Scientist: The target is an HTH arsR-type domain-containing protein from a Candidatus Bathyarchaeota archaeon.

Target sequence: MYSLSRLTIYYKNFIYQKNLIYAMMLEINDEKELVRILKALANPIRIKIISYLSREPMCVYDLAKALKLSYPLTFLHVKILRDLGLIKEVRREESTKGLLPTRYYHASDFEITLSAENIRRIVEGGRNRNG

Starting antibody Fv, numbered sequentially along each chain: VH: EVQLQQSGPELVQPGASVKISCKTSGYTFTDNFIHWVKQSHGKSLEWIGGIITDNGATSYKQSFKDKATLTVDKSSSTAYMELNSLTSEDSAVYYCATNSFYYWGQGTLVTVSA VL: DILLTQSPAILSVSPGERVSFSCRASQSIDDELHWFQQRINGSPRLLIEYADTLESGIPSRFSGSGSGTDFTLTINSVESEDIADYYCQQFGGESITFGSGTKLEIK

Backbone model:
Amino acid sequence: MYSLSRLTIYYKNFIYQKNLIYAMMLEINDEKELVRILKALANPIRIKIISYLSREPMCVYDLAKALKLSYPLTFLHVKILRDLGLIKEVRREESTKGLLPTRYYHASDFEITLSAENIRRIVEGGRNRNG
Amino acid sequence: EVQLQQSGPELVQPGASVKISCKTSGYTFTDNFIHWVKQSHGKSLEWIGGIITDNGATSYKQSFKDKATLTVDKSSSTAYMELNSLTSEDSAVYYCATNSFYYWGQGTLVTVSA
Amino acid sequence: DILLTQSPAILSVSPGERVSFSCRASQSIDDELHWFQQRINGSPRLLIEYADTLESGIPSRFSGSGSGTDFTLTINSVESEDIADYYCQQFGGESITFGSGTKLEIK
Repeated sequence: MYSLSRLTIYYKNFIYQKNLIYAMMLEINDEKELVRILKALANPIRIKIISYLSREPMCVYDLAKALKLSYPLTFLHVKILRDLGLIKEVRREESTKGLLPTRYYHASDFEITLSAENIRRIVEGGRNRNG
Repeated sequence: EVQLQQSGPELVQPGASVKISCKTSGYTFTDNFIHWVKQSHGKSLEWIGGIITDNGATSYKQSFKDKATLTVDKSSSTAYMELNSLTSEDSAVYYCATNSFYYWGQGTLVTVSA
Repeated sequence: DILLTQSPAILSVSPGERVSFSCRASQSIDDELHWFQQRINGSPRLLIEYADTLESGIPSRFSGSGSGTDFTLTINSVESEDIADYYCQQFGGESITFGSGTKLEIK
């Protein structure tokens, strides 16, 4: 049985992520970061990748097969999403050939709320208040 | 219909650089990826790399990472490949192709001679 | 990189004969293999995608089969317009690779 400390860690992470809608906005501190994230989401292939990865962990080879895309193209889409934190590595399996491990990804537990007010806060927060 | 029109043949000296263009035409940017392929002596095909046209992210075959640089200009719907530090081993026909490899450019002959 | 070995290097057949092209991968690539035709002075032409799926506009005399490591392109009745080089390509590995090609000649 997991202890109360594990329940507390999970609850804090959940609350952190809910409260971190503004803290994801904190890490989206300026309009350039916002544009990067919106551009990443404005692609049907990357949307499908997030959808697949919200259901179960998959590696790039699994995604390439499911999407009917080449590995290099699929890898670049996965890299774009991973580098922005929209997906994360959750597991590695050793290759049967003993070379490089196979990395498995899952969608990050993120929530993005876009509104005129939130956009204004990002733009104004990027301009420092008073020093 | 999708067409890929490449720049014309290049005759260059060793040590120089060359930049090949691949202009796409038609209303379909359904493929977000342009591949580049080398063909030496008209015999073997070698994948060089590719580029996602929406943000310029690139993937290279390891052996070409220091040889080729891929870029895109979205405003002109043109992909580019620059080859640096040319040697006789770089003499080949170079192709661009769409993500599915269904559409190919006509090829660009690069000849490196002393 | 995943190596693709094509054999033989040259196939020489009479019109109307059945011909098969072999492509062997150095490791399993499932069905992630394409076949291309390249006529003299032409760009490569996609014939078969995903090992066995005939591309639109390609004559039905062409077919593909295989999975894993062993793949075959077949022309069930060779015509003179089929004189070309034929390449297999894998796209499941970290880099895309092509076979060395098989030249089809008509006797």

Colleague: All structures and outcomes here are computed predictions, untested by experiment.

Scientist: Heavy Asn55 only grazes target Ile80. In the model, does N55M tighten or loosen the complex?

Colleague: It tightens the modelled complex and becomes the template. Met55 lies against target Lys39, Arg46 and Ile80, and heavy Ala57 also meets Ile80. The longer, nonpolar side chain probably suits both the isoleucine and the hydrocarbon stems of the basic residues.

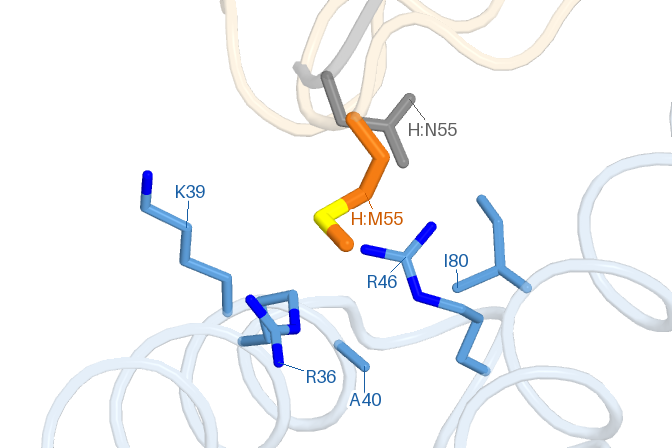
Heavy N55M, old side chain gray and new orange, with target Arg36, Lys39, Ala40, Arg46 and Ile80 in blue. In every panel, a dashed line is a polar contact in that particular model; some don't hold up in repeat predictions, and the text doesn't count them.

Scientist: Light Phe91 rests on target Ser70 and shares a backbone hydrogen bond with Tyr71. Does F91I cost any binding?

Colleague: No, it gains predicted binding and joins the template. Ile91 keeps both interactions, so the contacts don't explain the gain.

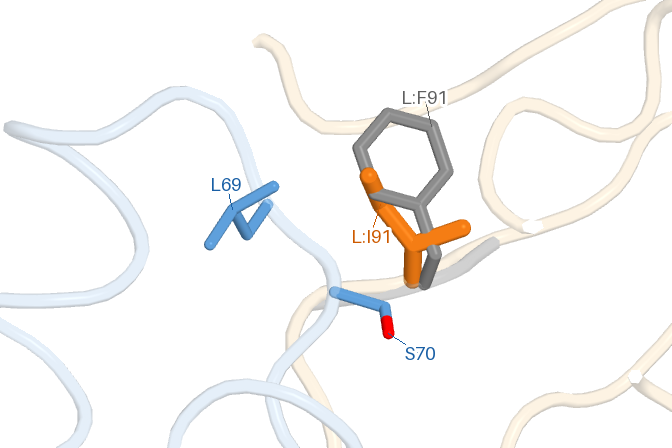
Light F91I beside target Leu69 and Ser70.

Scientist: Heavy Asp54 hydrogen-bonds to target Asn43 and forms a salt bridge with Arg46. Does D54N make a better or worse binder?

Colleague: A far worse one, as predicted, so Asp54 stays. The antibody can no longer be placed reliably. Asparagine is similar in size but neutral, suggesting that the charge opposite Arg46 matters.

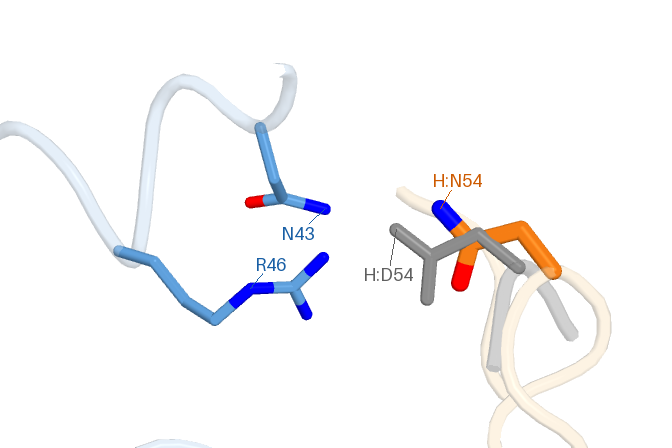
Heavy D54N laid onto the template's pose, near target Asn43 and Arg46.

Scientist: Heavy Asn99, in CDR-H3, brushes target Leu69 and Leu73. Is N99W predicted to strengthen or weaken binding?

Colleague: Predicted to weaken it greatly, so the template stands. No convincing arrangement emerges; perhaps the bulky indole has no room there.

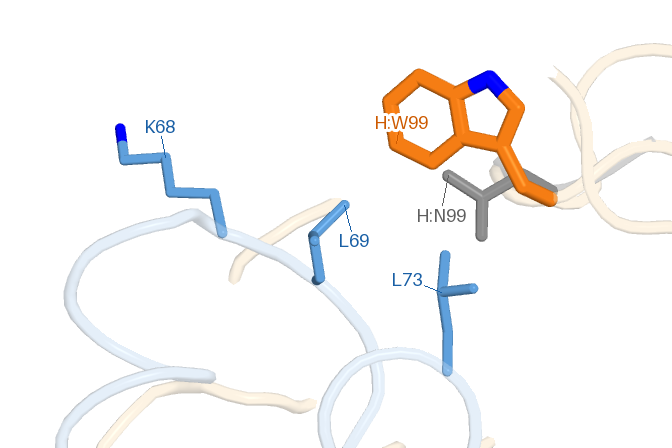
Heavy N99W laid onto the template's pose, near target Lys68, Leu69 and Leu73.

Scientist: Heavy Thr58 just reaches target Leu76. Gain, loss or no change from T58I?

Colleague: Essentially no predicted change, and Thr58 stays. Isoleucine also only skims Leu76, so its extra hydrophobicity probably goes unused.

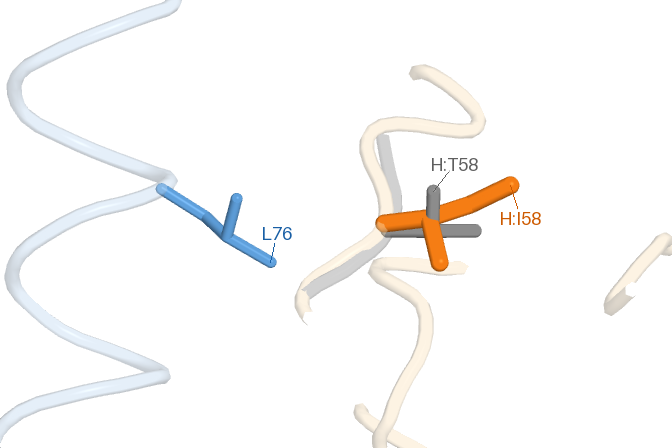
Heavy T58I beside target Leu76.

Scientist: Light Glu32 lightly touches target Lys65. True or false: E32K would cost some binding.

Colleague: True, predicted binding falls, and Glu32 stays. Lys32 meets target Tyr61, but the antibody shifts. Light Tyr50 loses its packing and hydrogen bond with target Lys68, and light Ile91 loses its backbone bond to target Tyr71. Repulsion from Lys65 may drive the movement.

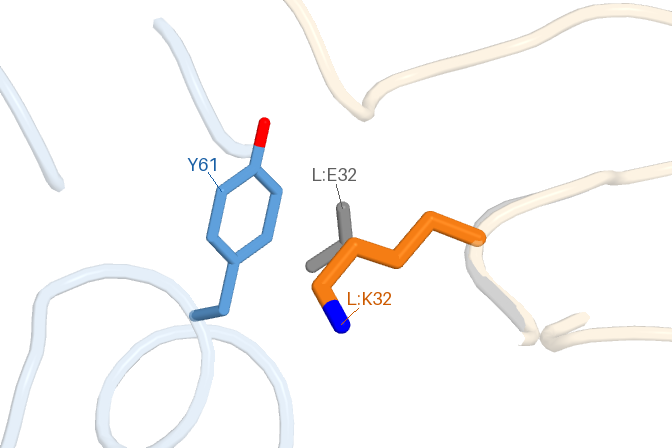
Light E32K near target Tyr61, with the template laid onto the new pose.

Scientist: Heavy Phe33, in CDR-H1, sits against target Leu73 and Leu76. Does F33W tighten or loosen the modelled complex?

Colleague: It loosens it greatly in the model and is dropped. Trp33 touches both leucines plus target Pro72, but the binding position shifts. The larger ring may push the partners out of their earlier fit.

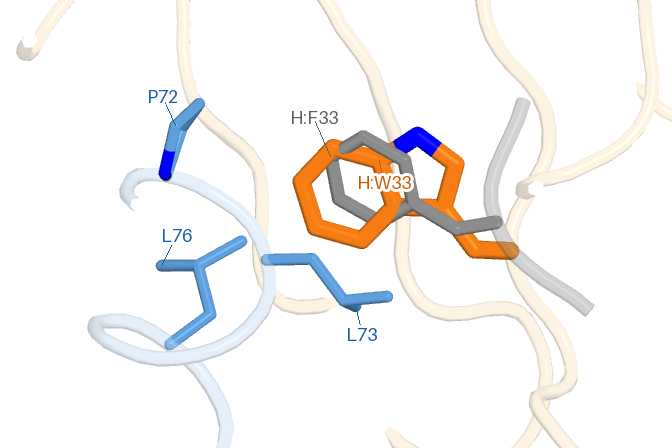
Heavy F33W with target Pro72, Leu73 and Leu76.

Scientist: Light Gly92 has only glancing contact with target Tyr61 and Tyr71. Does G92Q cost us anything?

Colleague: No, predicted binding improves, and this design becomes the template. Gln92 settles against Tyr61, probably supplying packing surface that glycine lacks.

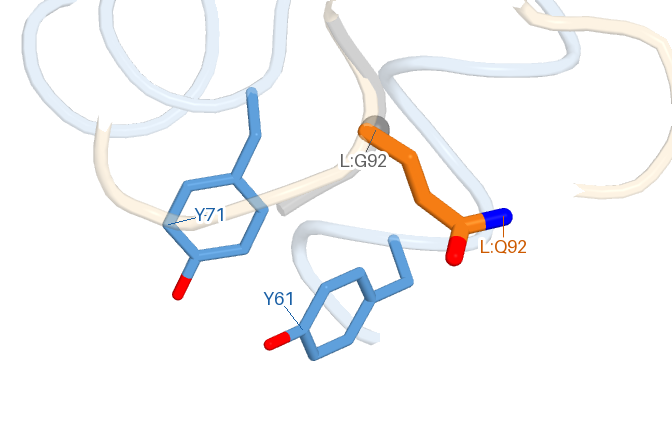
Light G92Q with target Tyr61 and Tyr71.

Scientist: In this template, heavy Asp54 still pairs with target Asn43 and Arg46. Does D54N make a better or worse binder here?

Colleague: Again the prediction is far worse, with no dependable placement, and Asp54 stays. The added light-chain packing apparently cannot make up for the missing charge.

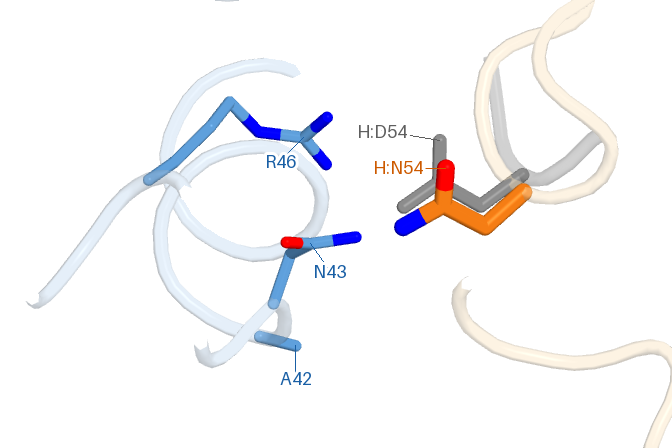
Heavy D54N laid onto the template's pose, near target Ala42, Asn43 and Arg46.

Scientist: Heavy Phe33 now rests on target Leu73. Should F33Y strengthen or weaken binding?

Colleague: Neither; predicted binding is about the same, so Phe33 remains. Tyrosine keeps the Leu73 contact. The site seems to accept a single ring, even with a hydroxyl, more readily than tryptophan's fused pair.

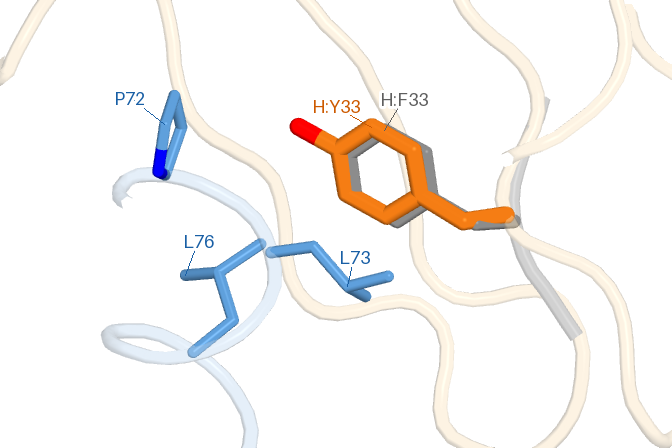
Heavy F33Y with target Pro72, Leu73 and Leu76.

Scientist: Heavy Thr58 still grazes target Leu76. Gain, loss or no change from T58A?

Colleague: No real change is predicted, and the template stands. Alanine grazes Leu76 too. With larger and smaller replacements both tolerated, this side chain probably contributes little.

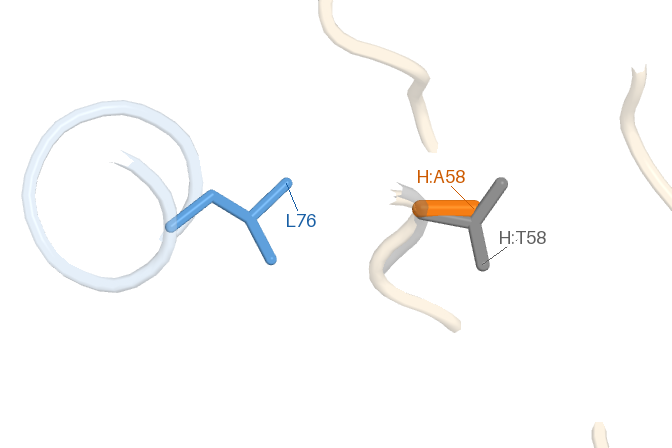
Heavy T58A beside target Leu76.

Scientist: Light Asp30 forms a salt bridge with target Lys65. True or false: D30T would cost some binding.

Colleague: False; predicted binding holds about level, though the mutation isn't kept. Thr30 only brushes target Tyr61 and Lys65, so this salt bridge looks dispensable. Light Asp31 also pairs with Lys65 in the template and may compensate.

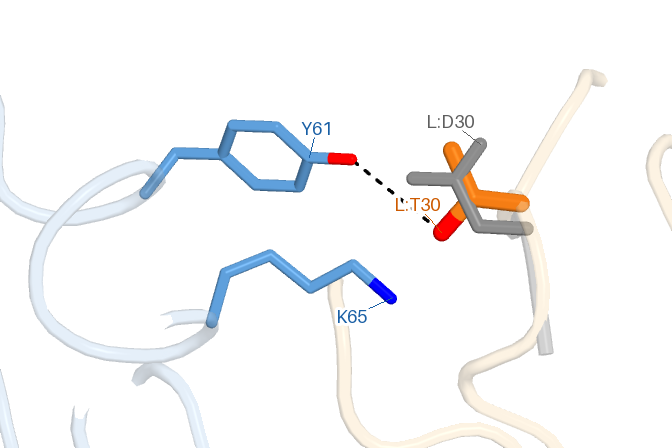
Light D30T with target Tyr61 and Lys65.

Scientist: Starting again from light Asp30 and its bridge to target Lys65, does D30V tighten or loosen the complex?

Colleague: It loosens the modelled complex drastically, leaving no trustworthy arrangement, so Asp30 stays. Lost charge alone cannot explain this, since threonine is neutral too. Valine has a methyl where threonine has a hydroxyl, so the position may need polarity.

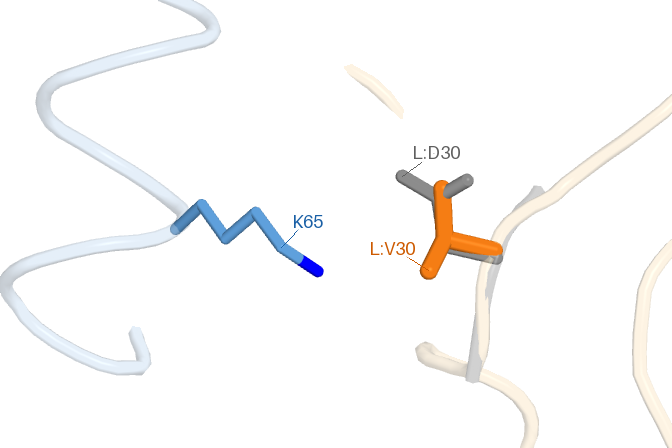
Light D30V laid onto the template's pose, near target Lys65.

Scientist: Light Glu94 lies against target Tyr71. Does E94F cost any binding?

Colleague: No cost; predicted binding is comparable, and Glu94 remains. Phenylalanine also lies against Tyr71, suggesting that this contact needs neither a charge nor a ring.

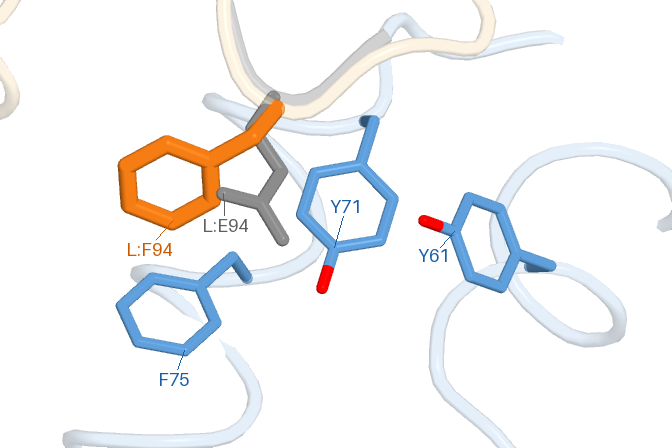
Light E94F with target Tyr61, Tyr71 and Phe75.

Scientist: Which design comes out best overall?

Colleague: The one carrying heavy N55M with light F91I and G92Q. Its predicted binding is far better than the starting design's, with moderate confidence in the interface.

Final sequences: VH: EVQLQQSGPELVQPGASVKISCKTSGYTFTDNFIHWVKQSHGKSLEWIGGIITDMGATSYKQSFKDKATLTVDKSSSTAYMELNSLTSEDSAVYYCATNSFYYWGQGTLVTVSA VL: DILLTQSPAILSVSPGERVSFSCRASQSIDDELHWFQQRINGSPRLLIEYADTLESGIPSRFSGSGSGTDFTLTINSVESEDIADYYCQQIQGESITFGSGTKLEIK

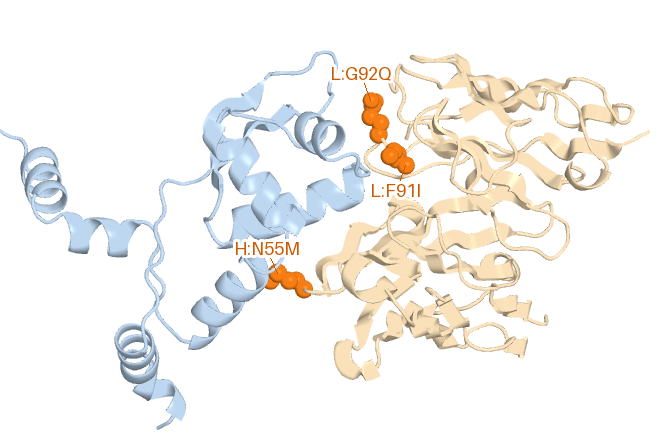
The final complex, target pale blue and antibody pale orange, with the mutated side chains as orange spheres.

Scientist: What does this target want from a binder?

Colleague: The predictions favor nonpolar packing along the target helix bearing Pro72, Leu73, Leu76 and Ile80, supplied by heavy Phe33, Trp47, Ile52 and Ala57 and light Ile96. In CDR-H2, they favor a negative charge at heavy 54, facing target Asn43 and Arg46, beside a long nonpolar side chain such as methionine at 55.

On the light chain, they favor isoleucine over phenylalanine at 91 and glutamine at 92 against target Tyr61, while preserving the hydrogen bonds from light Tyr50 and Ile91 to the target backbone. Heavy 58 and light 94 tolerate the replacements tried, and light 30 accepts aspartate or threonine.

They argue against neutralizing heavy Asp54, putting tryptophan at heavy 33 or 99, or placing lysine at light 32 or valine at light 30.